Q: The target is a class I SAM-dependent methyltransferase: MSLSYKLRDLVLPRTEILKEAGIEEGYRVLDFGCGPGSYVLPVSRLVGERGVVYAVDKNPLAIATVNRLIAKNRLTNVRTILSDCNTGLPTESIDVVLLYDVIHDLGNRRSVLAELHRVLRRQGVLSVSDHHLTRGDIICAVSDGGLFELSTEGRRTYRFTKTVTEPEEKRDKEGTSIESP

The starting minibinder is: MMTIEEAVEDYLRRLRSGELDKLAEKRMGSSAGDYSSIENAYMMAQLEPLPPEAKDAIDEELDELEAQ

Computed backbone of the complex, before any changes:
């Protein structure tokens, strides 16, 4: 391959990362730990006016920055949520969760994974990337607690899906409440 | 007082000097390092005691830099 192929691989456009997440028009997407909104505009455009992006961050400055991005670009399909965990979103209402450069810095990781698991629909995707962590660290961190399992390793991201898991009390008592992923 | 043009030029000097990256680190901690200097500049503009038209002008300059 030529130098131009290598230069193309060195450019990390947000669109390549988002292609691996499998976002489609009309999707409801949660950008957990959205920061200044680097992914907000491209995701807003991918899901279109029939979809929605929920941008969640614990930092009020990040939320303020995203809100200015929304106003500047006149986005109608982005909602911000100031939180370090609880989204307030309905159970199984989200098609794709983005968790990019966040997992390494979570002090409340198990609580966050539980919330992401709750809001993600049964066939939904948790897309993870973190340049601070090795492959093994990412897989271990996200799989911890048994809520998510690795489905696909992309060039830039790791795609996880929900395991067949119900609330522990139901699982222990019934043994039959949970069927498939 | 600074004109809008002077405020924009001063802000861009602070971007190029790395001052805005240092401010982002103080405000967001280690996660500031996950973002480009231009991204940090967008966030730090929220803290500027500037009128809205000056902040809009800063945003426009940052948009041009990001498009490159």
């Amino acid at each position: 391959m030529s130098l131009s192929y290598k230069l193309r691989d060195l450019v990390l456009p947000r669109t390549e990362i988002l292609k691996e997440a499998g976002i489609e028009e009309g999707y409801r997407v949660l950008d957990f730990g959205c920061g200044p909104g680097s992914y907000v505009l491209p995701v807003s455009r991918l899901v279109g006016e029939r979809g929605v992006v929920y941008a969640v961050d614990k930092n009020p400055l990040a939320i303020a920055t995203v809100n200015r991005l929304i106003a500047k670009n006149r986005l109608t399909n982005v909602r911000t949520i100031l939180s370090d965990c609880n989204t307030g979103l309905p159970t199984e209402s989200i098609d794709v969760v983005l968790l990019y450069d966040v997992i390494h810095d979570l002090g409340n990781r198990r609580s966050v994974l539980a919330e992401l698991h709750r809001v993600l629909r049964r066939q939904g995707v948790l897309s993870v990337s973190d340049h601070h962590l090795t492959r093994g660290d990412i897989i271990c961190a996200v799989s911890d607690g048994g809520l998510f399992e690795l489905s696909t390793e992309g060039r830039r991201t790791y795609r996880f899906t929900k395991t067949v898991t119900e609330p522990e009390e139901k699982r222990d008592k019934e043994g039959t409440s949970i069927e498939s992923p | 007082m600074m004109t809008i043009e002077e405020a924009v030029e001063d802000y861009l000097r602070r971007l190029r000097s790395g001052e805005l990256d240092k401010l982002a680190e103080k405000r967001m901690g280690s996660s500031a390092g996950d973002y480009s200097s231009i991204e940090n500049a967008y966030m730090m503009a929220q803290l500027e005691p500037l009128p809205p038209e000056a902040k809009d002008a800063i945003d426009e300059e940052l948009d041009e830099l990001e498009a490159q």

A: Every structure and effect described here is a computed prediction, not a measurement.

Q: What do the binder mutations E39N and Q46L do?

A: Together they are predicted to impair binding severely. In the starting binder's fourth helix, Glu39 rests against target Pro36, and Gln46 against target Thr65 and Arg68. The mutant cannot be placed reliably, so its contacts are unknown.

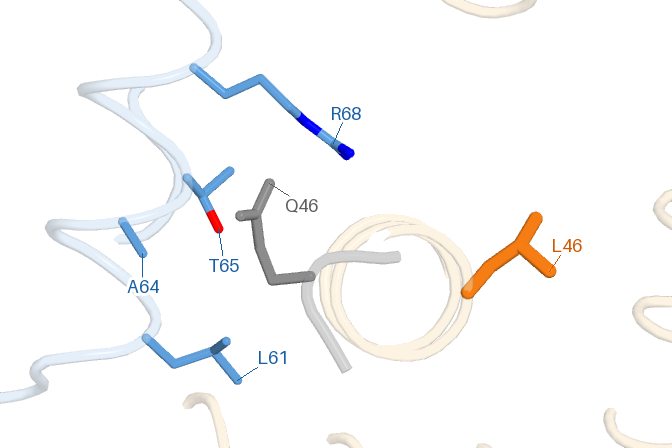
Q46L overlaid on the earlier pose near target Leu61, Ala64, Thr65 and Arg68, with the old side chain gray, the new one orange and target residues blue. The close-ups each come from a single predicted structure, whose polar contacts are dashed; a bond that most other predictions lack is treated as absent in the text.

Q: And Q46V alone?

A: The modelled interaction gets much weaker, with no dependable pose. Short, branched valine may fail to replace glutamine against target Thr65 and Arg68 in this setting.

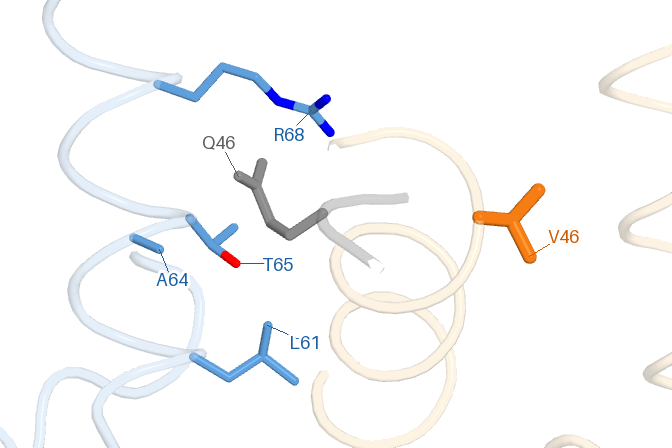
Q46V on the earlier pose, beside target Leu61, Ala64, Thr65 and Arg68.

Q: What about L47W with D63Q?

A: The pair is computed to be unfavorable. Binder Leu47 lies against target Leu61, while binder Asp63 grazes target Lys72. Tryptophan might crowd the leucine contact, but the mutant's placement is uncertain.

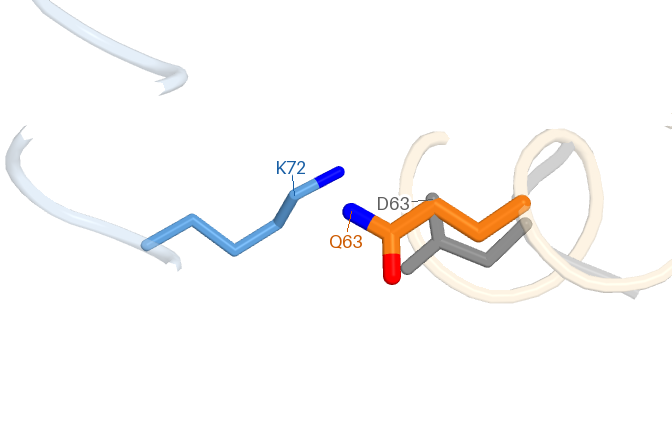
D63Q on the earlier pose, near target Lys72.

Q: How do E39D and K55E fare?

A: They are predicted to diminish binding. One shortens the side chain that meets target Pro36, and the other reverses a charge at the edge of target Arg68. No trustworthy pose shows which matters.

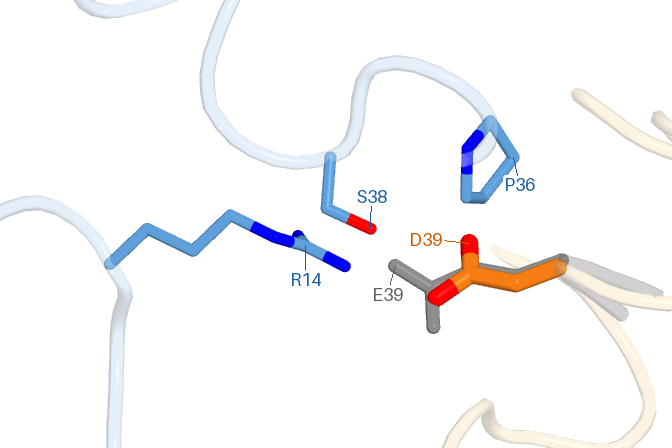
E39D on the earlier pose, with target Arg14, Pro36 and Ser38.

Q: What happens with Q46G?

A: The modelled interaction weakens, and the binder's position is unresolved. Glycine removes the side chain lying on target Thr65 and Arg68, and may also loosen the binder's helix.

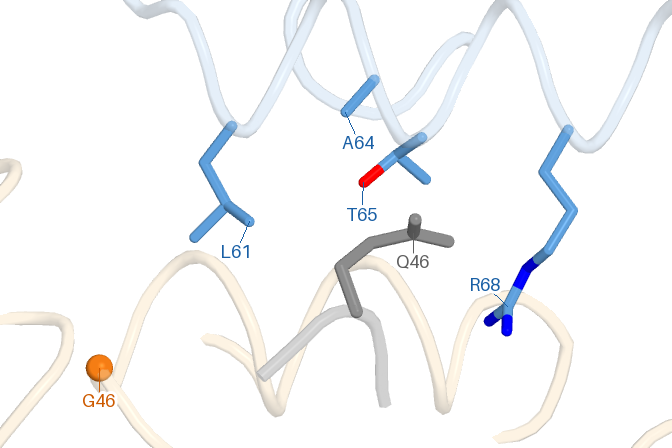
Q46G on the earlier pose, facing target Leu61, Ala64, Thr65 and Arg68.

Q: And D34S together with Q46T?

A: This mutant is computed to be highly unfavorable. Binder Asp34 only brushes target Asp101, whereas binder Gln46 sits against a target helix. Without a credible new pose, this mutant alone cannot separate their effects.

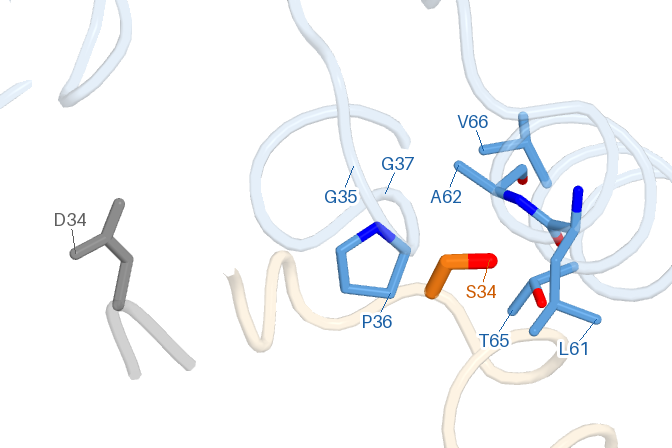
D34S on the earlier pose, with target residues including Gly35, Pro36, Leu61 and Thr65.

Q: What about D34L with K55W?

A: They are predicted to diminish binding sharply. Charged residues that skim target Asp101 and Arg68 become hydrophobic, perhaps a poor match for such polar neighbors, though the new geometry is unclear. The start remains the running best.

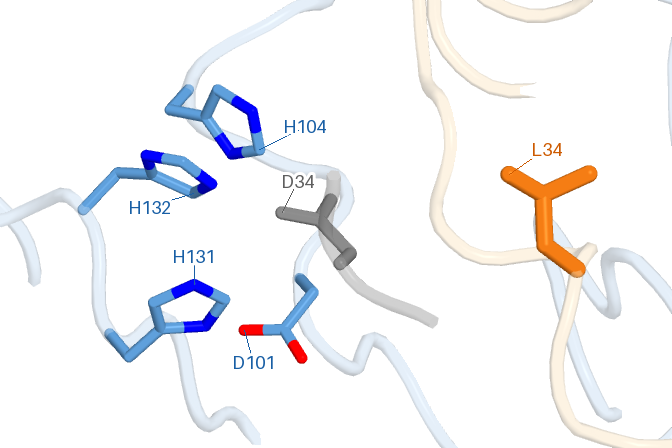
D34L on the earlier pose, near target Asp101, His104, His131 and His132.

Q: What does D34S do by itself?

A: It is predicted to improve binding and enters the running best. In the binder's third helix, Ser34 trades a glancing contact with target Asp101 for hydrogen bonds to target His104 and Asp105. A neutral hydroxyl plausibly suits this acidic patch better than a carboxylate or leucine. That points to Q46T as the liability in the earlier pair.

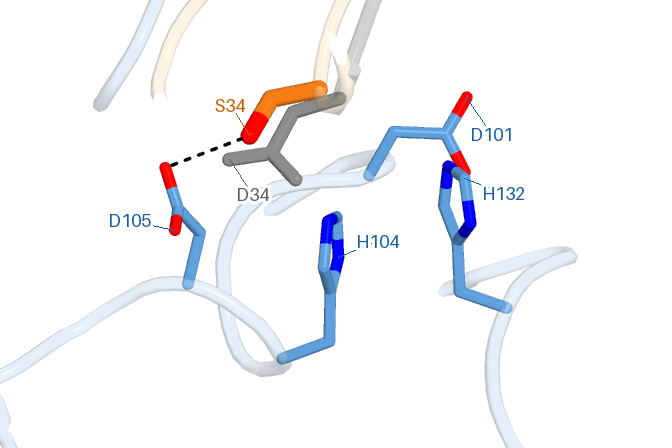
D34S with the old binder laid onto the new pose, among target Asp101, His104, Asp105 and His132.

Q: With Ser34 in place, what does M43R do?

A: The modelled interaction becomes far weaker. Binder Met43 nestles among target Pro36, Leu61 and Ala62. Arginine yields no reliable pose, probably because burying a charge in that nonpolar patch is costly.

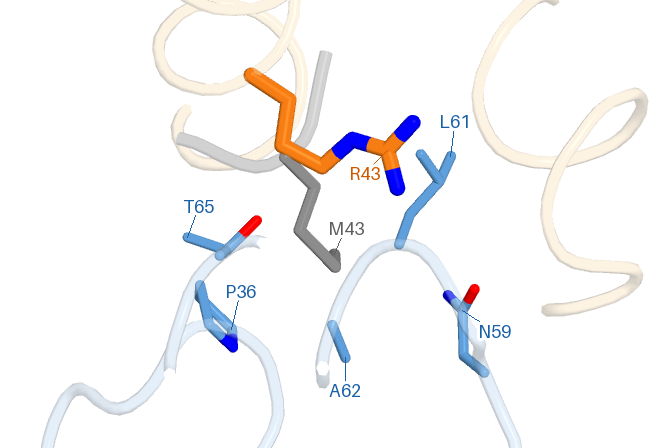
M43R on the earlier pose, by target Pro36, Asn59, Leu61, Ala62 and Thr65.

Q: How about A45L with Q46V?

A: The combination is predicted to impair binding greatly. Binder Ala45 has no consistent target partner, and Gln46 now only skims target Leu61, Thr65 and Arg68. These light contacts do not explain the loss, and the mutant's own are uncertain.

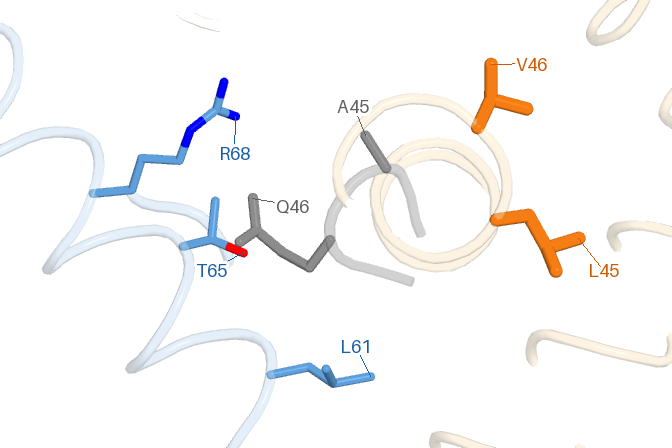
Q46V and A45L on the earlier pose, with target Leu61, Thr65 and Arg68.

Q: And Q46S with K55Y?

A: That mutant is computed to be unfavorable. Binder Ser46 keeps only a faint contact with target Arg68, which binder position 55 no longer reaches. Elsewhere, binder Tyr35 meets target Asn59 and binder Asp56 forms a salt bridge with target Lys72, apparently without compensating.

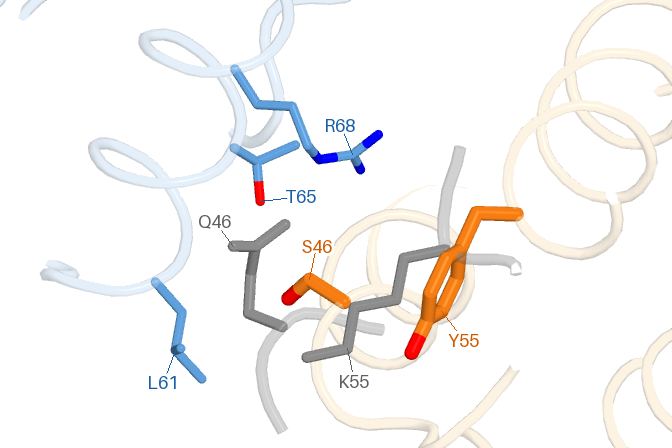
Q46S and K55Y near target Leu61, Thr65 and Arg68.

Q: What do Y42K and Q46V do together?

A: They are predicted to boost binding, and both join the running best. Binder Tyr42 only grazes target Pro36 and Thr65, whereas Lys42 settles against that proline. Binder Val46 makes firmer contact with target Thr65 than glutamine does, and binder Asp56 gains packing and a salt bridge with target Lys72. Since both Q46V mutants that retain Tyr42 fare poorly, valine's value seems to depend on its neighbor one helical turn away.

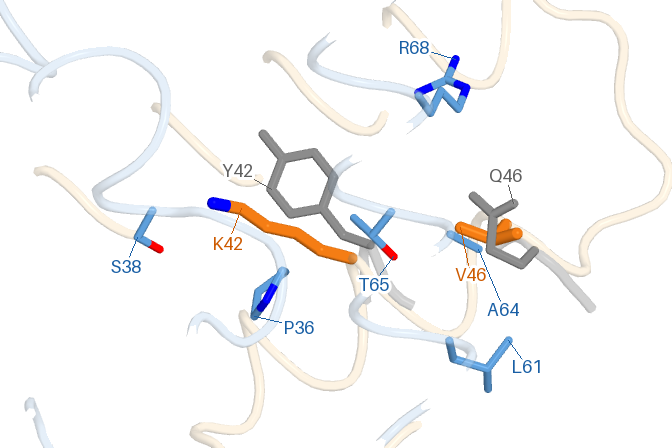
Q46V and Y42K with target Pro36, Ser38, Leu61, Ala64, Thr65 and Arg68.

Q: What about E60D and D63F?

A: The modelled interaction gets stronger, so both are kept. In the binder's fifth helix, Asp60 turns a marginal contact with target Lys72 into a salt bridge, while binder Asp56 exchanges its own bridge to that lysine for a backbone hydrogen bond. Binder position 63 shifts from brushing target Leu10 to brushing target Arg14, and binder Tyr35 loses a hydrogen bond to target Asp57. With such mixed changes, neither mutation earns sole credit.

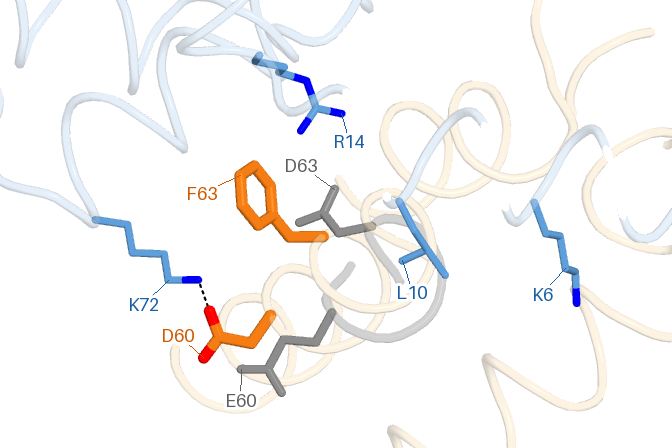
E60D and D63F near target Lys6, Leu10, Arg14 and Lys72.

Q: How do A45L and D59L fare?

A: They are predicted to improve binding greatly, and both carry forward. Binder Leu59 gives up aspartate's salt bridge with target Arg68 and instead lies against that arginine and target Leu69. Binder position 45 still has no steady target contact. Binder Val46 gains contact with target Leu61, and binder Lys42 a backbone hydrogen bond to target Thr65. Against this, binder Asp56 loses its backbone hydrogen bond, and binder Lys55 approaches the like-charged target Arg68. Better nonpolar packing may explain the gain, though Leu45 could contribute indirectly.

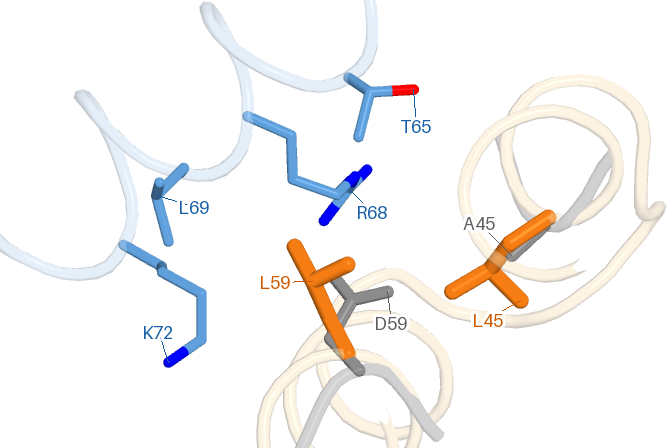
D59L and A45L with target Thr65, Arg68, Leu69 and Lys72.

Q: And M43W with E66T?

A: The pair is computed to be strongly unfavorable and is not kept. Tryptophan may overfill methionine's place among target Pro36, Leu61 and Ala62, while threonine may be too short to preserve glutamate's contact with target Arg14 and hydrogen bond to target Ser38. No convincing pose settles the matter.

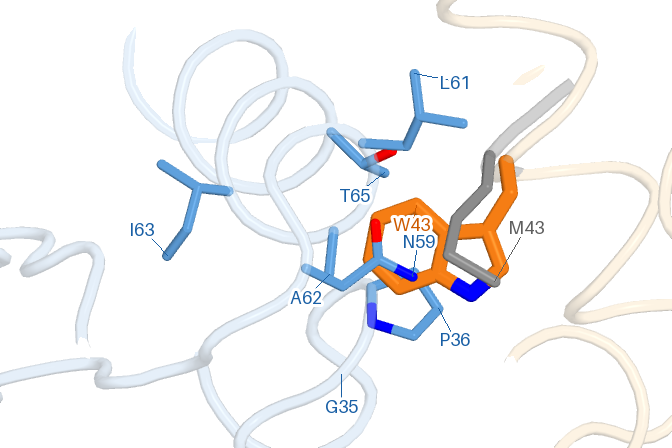
M43W on the earlier pose, among target residues including Pro36, Leu61 and Ala62.

Q: Which design ranks best overall?

A: The one carrying D34S, Y42K, A45L, Q46V, D59L, E60D and D63F. Its interface is confidently modelled, and its predicted binding is far stronger than the start's: MMTIEEAVEDYLRRLRSGELDKLAEKRMGSSAGSYSSIENAKMMLVLEPLPPEAKDAILDELFELEAQ

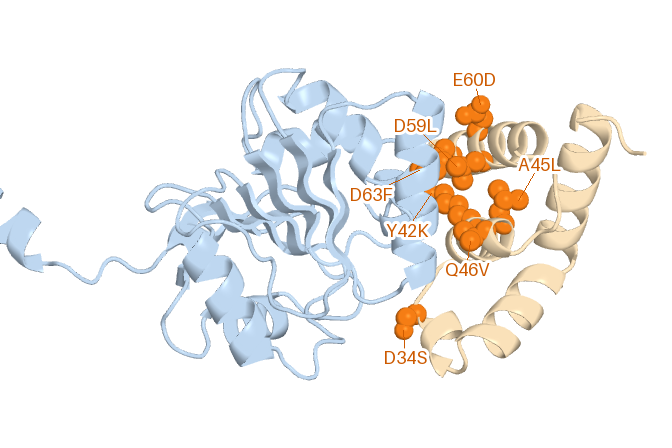
The final complex, with the target pale blue, the binder pale orange and side chains that differ from the start as orange spheres.

Q: What does this target want from a binder?

A: The predictions favor a nonpolar center. Binder Met28, Met43, Val46 and Leu47 gather around target Leu61, while binder Leu59 and Phe63 cover target Leu69. Binder Tyr35, Glu39 and Lys42 offer a ring or long side chains to target Pro36, with Val46 favored only alongside Lys42.

Around this center, they favor polar partners: a small hydroxyl at binder position 34, and acidic binder Asp56, Asp60 and Glu66 facing target Arg68, Lys72 and Arg14, respectively.

In the binder, they disfavor arginine at position 43 and the tested replacements for Gln46 while Tyr42 remains. Tryptophan at 43 or 47, shorter residues at 39 or 66, and replacing Lys55 also look risky, though that evidence comes only from paired mutations.